Designing an antibody Fv against a DUF2635 protein

How should an antibody meet a surface where charged side chains lie among nonpolar ones? This site on the DUF2635 domain-containing protein of Laribacter hongkongensis mixes arginines, a lysine and a glutamate with leucines and prolines, so a binder must cover greasy patches while accommodating charges that prefer water.

Target: MKTILVIAAPGRVVPQLDLTRVITDAEAVEVPAHTWYLRHLRSGDLLPAEAGDKPAATQPATKRRKGA

Starting design: VH: QVQLVQSGAEVKKPGSSVKVSCKASGGTLRNVEISWVRQAPGQGLEWMGGIIPLYDVTNYAQKFQGRVTITADESTSTAYMELSSLRSEDTAVYYCARRGLGRRGGPVDIIWGQGTMVTVSS VL: DIQMTQSPSTLSASVGDRVTITCRASQSIDDELAWYQQKPGKAPKLLIYKASSLQSGVPSRFSGSGSGTEFTLTISSLQPDDFATYYCQQDEGLPLTFGGGTKVEIK

A model of the two together, with the target as the first chain:
């Protein structure tokens, strides 16, 4: 099964299939292209992400890496 | 003002294939899901499959698995559905539908093509 | 596959009537249900998403309710523009599936 890169919408938390891990708005996660994640893409609780994308925080506290 | 414009009506013989195009005018196929839905005369709606072009992820209804191929060309903003080994019961209007992904709180971002009539007769 | 059973298949009504259409899923789909309207020769039009949320531009006389396996579309006061065929669709699981449709005809 192919994988897809997704991130939770701001303020949302989406459980992964194993129920021991979650997807947050802080970090994109690679998950299987399973119907569970696809329906959350349709609802907008998950956002599509591409490699290298970083979420825009509502607060600027976490916006930089080493030397931005 | 995104619109989906589908290719024109086709008349096909049994055993042949048809390829229907679905072009997004005034928009792109990024961050969307393209579904193909058919409707035989006087009958209901039937989902055939779909593609998420960003991920190159395709899914097909079991009924069409092995006969349907759904693809997308991002450079031309066009999705395609090809149905092979045509039979008379494949006579239907074929619709494409574009659904925006990752949109929370508010109206669903969905647009339908005008439909493409495919007639399969001997 | 998740089977969607829609009833009635045909409904005769007059302008001003309250119309109720039901849809049952063969297994729980939570609230992942949409209602579409279709007129002859036209593509389906989305009315309701997430079982009860009204799509933009859809008149408020349309409402949806339900969760799990049983869902209802209600038209509180039928208008001439509402004579059409209505479909439910689930998007909880693949393949996506539609109900068989309900044709609302003028009485």
């Amino acid at each position: 099964m192919k994988t897809i890169l997704v991130i939770a919408a701001p303020g949302r938390v989406v459980p992964q299939l194993d129920l021991t891990r979650v997807i947050t708005d802080a970090e994109a996660v690679e998950v299987p292209a399973h119907t569970w994640y696809l329906r959350h893409l349709r609802s907008g609780d998950l956002l599509p992400a591409e490699a290298g994308d970083k979420p825009a925080a509502t607060q600027p506290a976490t916006k930089r890496r080493k030397g931005a | 003002q995104v619109q989906l414009v589908q290719s024109g009506a086709e008349v096909k013989k049994p055993g042949s294939s048809v390829k229907v195009s679905c072009k997004a005018s005034g928009g792109t196929l990024r961050n969307v899901e393209i579904s193909w839905v058919r409707q035989a005369p006087g009958q209901g709606l039937e989902w055939m499959g779909g593609i998420i072009p960003l991920y190159d992820v395709t899914n097909y209804a079991q009924k069409f698995q092995g006969r349907v191929t759904i693809t997308a060309d991002e450079s031309t903003s066009t999705a395609y559905m090809e149905l092979s080994s045509l039979r008379s019961e494949d006579t239907a209007v074929y619709y494409c539908a574009r659904r925006g992904l990752g949109r929370r709180g508010g109206p669903v971002d969905i647009i339908w093509g005008q439909g493409t009539m495919v007639t399969v007769s001997s | 596959d998740i089977q969607m059973t829609q009833s009635p298949s045909t409904l005769s009504a007059s302008v001003g009537d309250r119309v109720t259409i039901t849809c049952r899923a063969s297994q729980s789909i939570d609230d992942e249900l949409a209602w579409y309207q279709q007129k002859p020769g036209k593509a389906p039009k989305l009315l309701i998403y997430k079982a009860s949320s009204l799509q933009s531009g859809v008149p408020s006389r349309f409402s949806g309710s339900g969760s799990g396996t049983e869902f209802t579309l209600t038209i509180s006061s039928l208008q001439p523009d509402d004579f059409a065929t209505y479909y439910c669709q689930q998007d909880e699981g693949l393949p996506l599936t539609f109900g068989g449709g309900t044709k609302v005809e003028i009485k």

All structures and effects on binding here are computed, not measured. Numbering is sequential along each chain. Binder residues are marked VH or VL, and unmarked residues are the target's. Each candidate is made from the running best and compared with it.

Candidate 1. What do VH L54K and V57W do in CDR-H2, where the leucine rests on target E50 and the valine on K2 and A33?

Result: They are expected to hurt. The lysine pairs with E50 and the tryptophan adds I4, H34 and L38, but VH D56 loses its salt bridge to K2. The bulky ring may displace its neighbours.

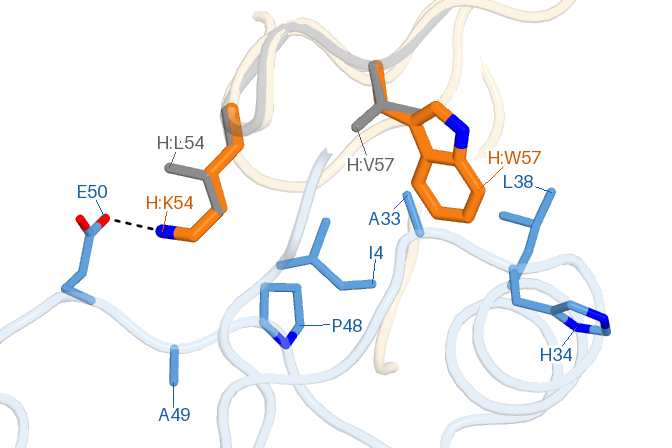
VH V57W and L54K near I4, L38 and E50, with old side chains gray, new ones orange and target residues blue. In every panel, a dashed line is a polar contact in that particular model; some don't hold up in repeat predictions, and the text doesn't count them.

Candidate 2. VH Y55 lies against I4, L5 and P48 and hydrogen-bonds to the L5 backbone, while VL L94 contacts T35. What follows from VH Y55G with VL L94D?

Result: This pair is expected to hurt badly. No reliable binding arrangement emerges, perhaps because glycine leaves a nonpolar patch uncovered, though the aspartate may contribute.

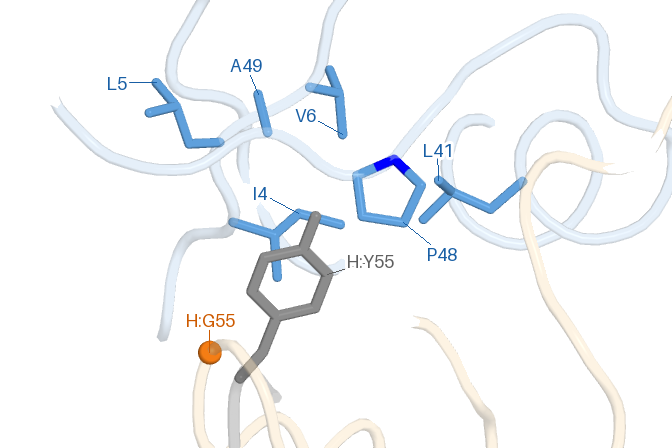
VH Y55G beside I4, L5 and P48.

Candidate 3. How do VH R104I and VL D91G fare? The arginine pairs with D45 and touches G44 and the like-charged R12, while the aspartate grazes R39 and R42.

Result: Little change is expected, and the starting design stays. The isoleucine finds no lasting partner and VH G102 loses its hydrogen bond to L41, but the new glycine's backbone bonds to R42. Gains and losses may cancel.

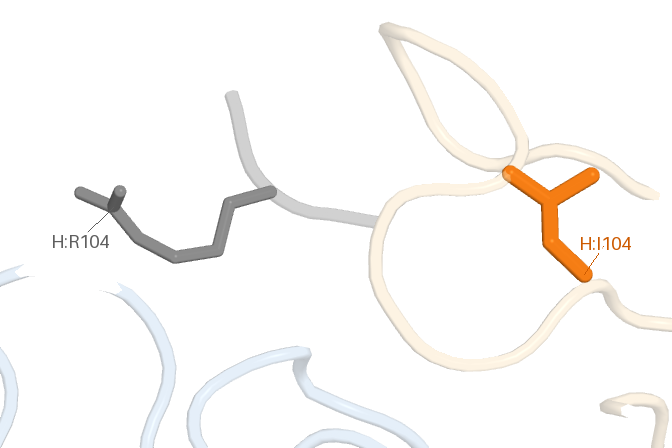
VH R104I, with the old binder overlaid on the new pose.

Candidate 4. What if VH Y55W replaces the tyrosine over I4, L5 and P48, while VL E32N replaces a glutamate salt-bridged to R39?

Result: The mutations are expected to help, and both enter the running best. Tryptophan covers I4, V6, L41 and P48, and asparagine still touches R39. Broader nonpolar coverage plausibly outweighs the lost L5 hydrogen bond and R39 salt bridge.

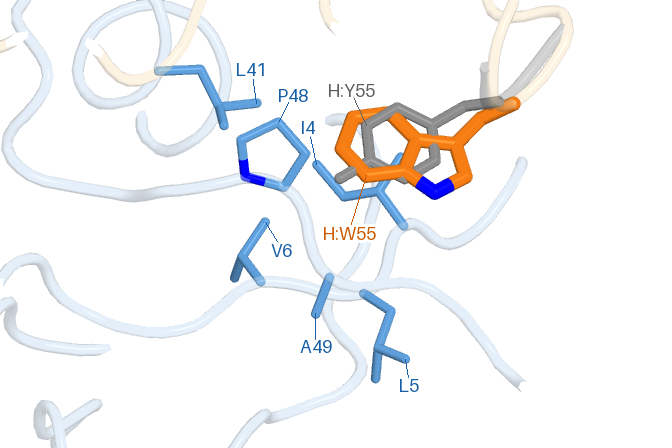
VH Y55W among I4, V6, L41 and P48.

Candidate 5. Target R42 forms a salt bridge with VH E33 and leans on VH R99. What happens with VH E33Y and R99W?

Result: Together they are expected to hurt greatly. The binder cannot be placed with confidence. Two large rings may crowd R42 while depriving it of a countercharge.

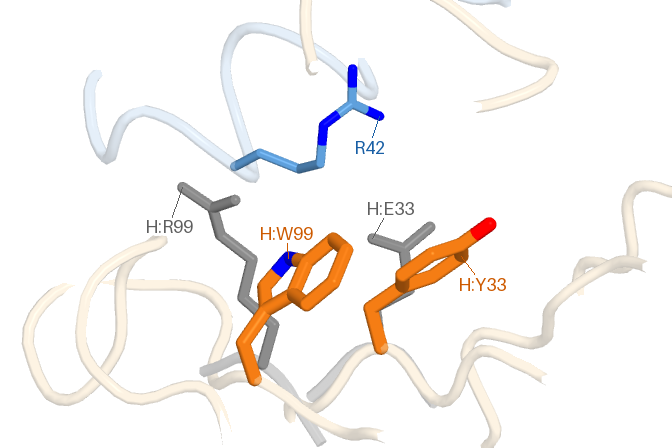
VH R99W and E33Y around R42.

Candidate 6. VH G100 has no stable contact, and VL E92 pairs with R39. What do VH G100R and VL E92F bring?

Result: They are expected to help and are carried forward. The phenylalanine lies against R39 and hydrogen-bonds to it through its backbone, while the new arginine has no steady partner. An aromatic face may suit the flat charged group of R39, though neither mutation is tested alone.

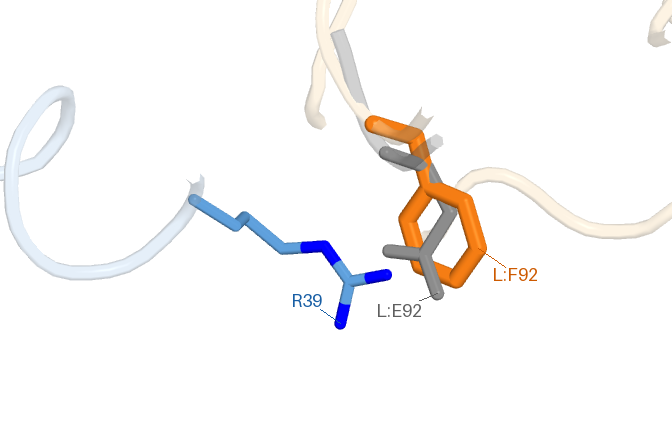
VL E92F next to R39.

Candidate 7. What about VH L101I and R104E with VL F92E? The leucine touches L41 and R42, the arginine R12, G44 and D45, and the phenylalanine R39.

Result: This set is expected to hurt. Isoleucine trades R42 for P48, VH E104 touches only A9, and VL E92 regains its R39 salt bridge. That bridge apparently cannot repay the lost ring, D45 pairing and R42 contact.

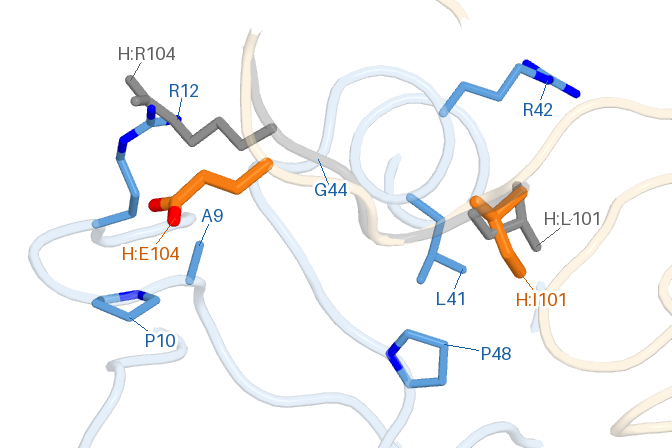
VH R104E and L101I near A9, R12, L41 and P48.

Candidate 8. VH L54 skims P48 and E50, and VH L101 sits on L41 and R42. How do VH L54Q and L101V compare?

Result: They are expected to hurt. Glutamine only brushes P48, valine keeps just L41, and VH V57 leaves K2. Valine may be too short to span both helix residues.

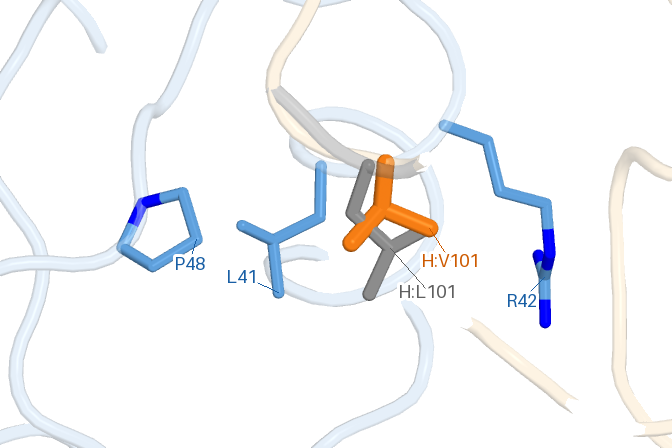
VH L101V with L41, R42 and P48.

Candidate 9. What comes of VH E33D, D56R and L101M, where the acids pair with R42 and K2, respectively, and the leucine meets L41 and R42?

Result: Predicted binding is hurt severely. Both salt bridges vanish, although the backbone bond to K2 survives, and methionine merely grazes L41 and P48. A shorter acid and a positive charge facing K2 probably both cost something.

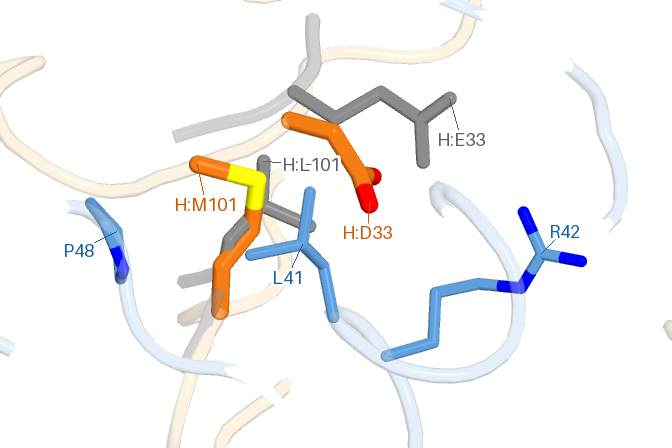
VH L101M and E33D near L41, R42 and P48.

Candidate 10. VH N31 touches P48, VH G102 shares a backbone hydrogen bond with L41, and VL L94 now only brushes T35, L38 and R42. What do VH N31F, VH G102D and VL L94T do?

Result: The trio is expected to help and joins the running best. Phenylalanine spans P48 and E50, the aspartate and threonine make only glancing contacts, and the L41 bond goes. VH R104 also leaves R12. Added ring contact and reduced repulsion could each contribute.

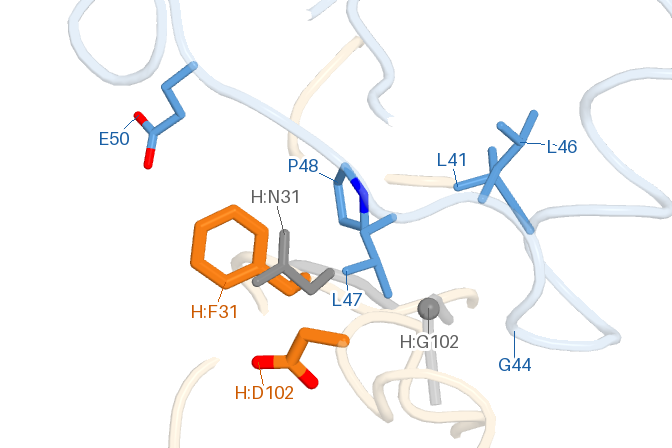
VH G102D and N31F near L41, L47, P48 and E50.

Candidate 11. What happens when VH L101W and D102E enlarge a leucine now on L41 and P48 and an aspartate skimming L47 and P48?

Result: The change is expected to hurt a great deal. Tryptophan keeps the same partners and glutamate grazes L47, but VH W55 loses V6 and VH R103 loses its hydrogen bond to the R42 backbone. Extra bulk may pry these neighbours away.

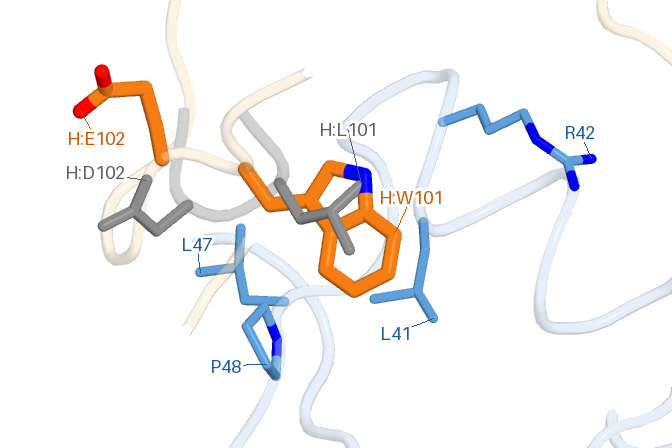
VH L101W and D102E beside L41, L47 and P48.

Candidate 12. In CDR-H1, VH R30 now pairs with E50, and VH F31 covers P48 and E50. How do VH R30G and F31Y fare?

Result: These are expected to hurt sharply. The salt bridge disappears, tyrosine retains only P48, and the binder shifts. The hold on E50 may help position the Fv.

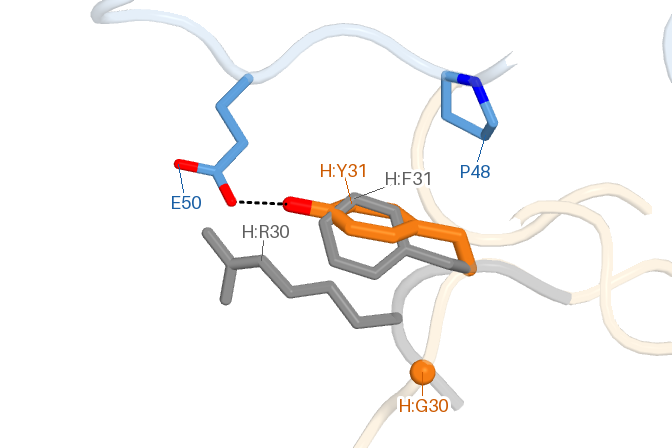
VH F31Y and R30G by P48 and E50.

Candidate 13. What follows from VH L54A with VL K50D and F92L? The leucine grazes P48, the lysine grazes S43, and the phenylalanine lies on R39.

Result: The combination is expected to hurt. Alanine and aspartate make no lasting contact, and VL L92 touches R39 without the backbone bond. VL D30 gains a salt bridge to R39, which seemingly fails to offset the losses.

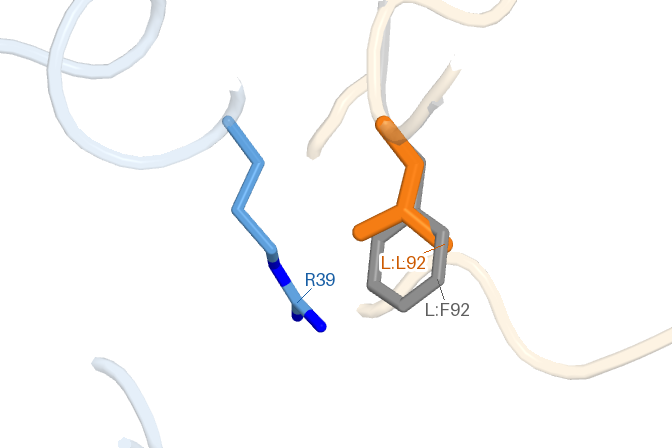
VL F92L at R39, with the old binder overlaid on the new pose.

Candidate 14. VH R99 and VH R103 hydrogen-bond to the R42 backbone, and VH L101 meets L41 and P48. What do VH R99L, L101F and R103M do?

Result: They are expected to hurt heavily. Leucine and phenylalanine both touch R42, but methionine only skims P10, G44 and L47, and both hydrogen bonds are gone. Nonpolar contact probably cannot replace donors at this backbone site.

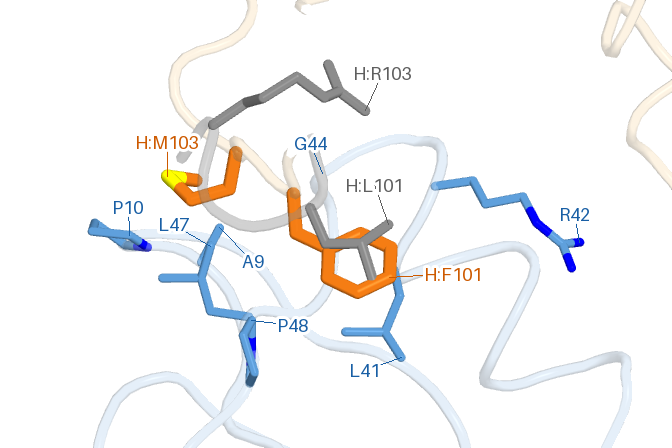
VH L101F and R103M near L41, R42, G44 and P48.

Candidate 15. Target R42 pairs with VH E33 and rests against VL L96. What if these change through VH E33D and VL L96D?

Result: This is expected to hurt, even though both aspartates form salt bridges with R42. Stripping water from a second acid and losing the leucine's contact may cost more than the pairing returns.

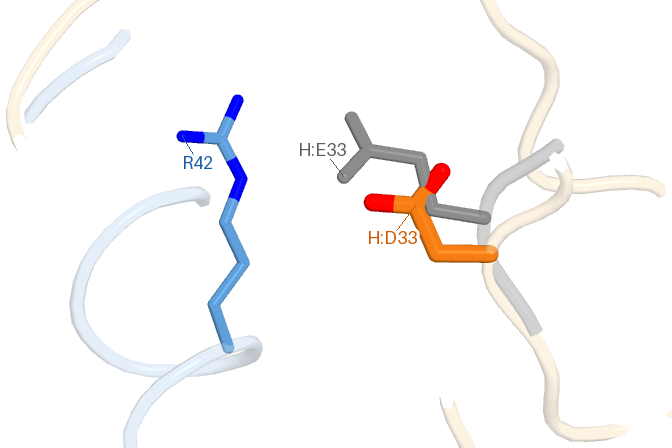
VH E33D beside R42.

The overall best is candidate 10, carrying VH N31F, Y55W, G100R and G102D with VL E32N, E92F and L94T. Its interface is confidently modelled, and it is predicted to bind far better than the start.

Final design: VH: QVQLVQSGAEVKKPGSSVKVSCKASGGTLRFVEISWVRQAPGQGLEWMGGIIPLWDVTNYAQKFQGRVTITADESTSTAYMELSSLRSEDTAVYYCARRRLDRRGGPVDIIWGQGTMVTVSS VL: DIQMTQSPSTLSASVGDRVTITCRASQSIDDNLAWYQQKPGKAPKLLIYKASSLQSGVPSRFSGSGSGTEFTLTISSLQPDDFATYYCQQDFGTPLTFGGGTKVEIK

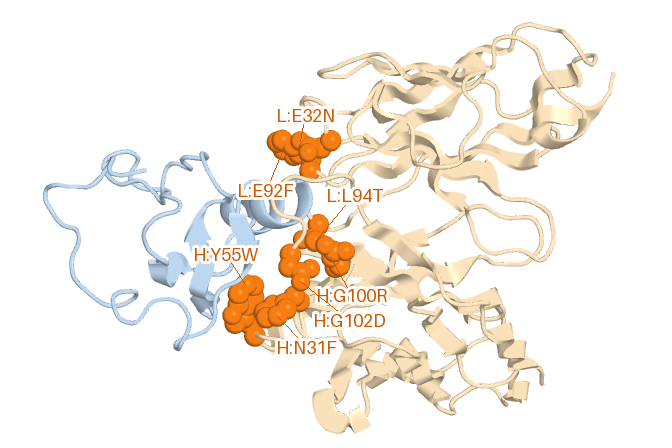
The final complex, with the target pale blue, the binder pale orange and side chains that differ from the start as orange spheres.

What does this target want? The predictions favor aromatic rings in three places: tryptophan at VH 55 over I4, V6, L41 and P48, phenylalanine at VH 31 on P48 and E50, and phenylalanine at VL 92 against R39. They favor keeping the salt bridges from VH E33 to R42, VH D56 to K2 and VH R30 to E50. Around R42, they prefer arginine donors at VH 99 and VH 103 and leucine at VL 96.

Leucine also appears to fit VH 101, since every candidate replacing it fares worse. The predictions argue against enlarging that position, crowding R42, shortening VH E33, or trading nonpolar contact for an extra salt bridge. Because the mutations always come in groups, each preference for a single position remains an inference.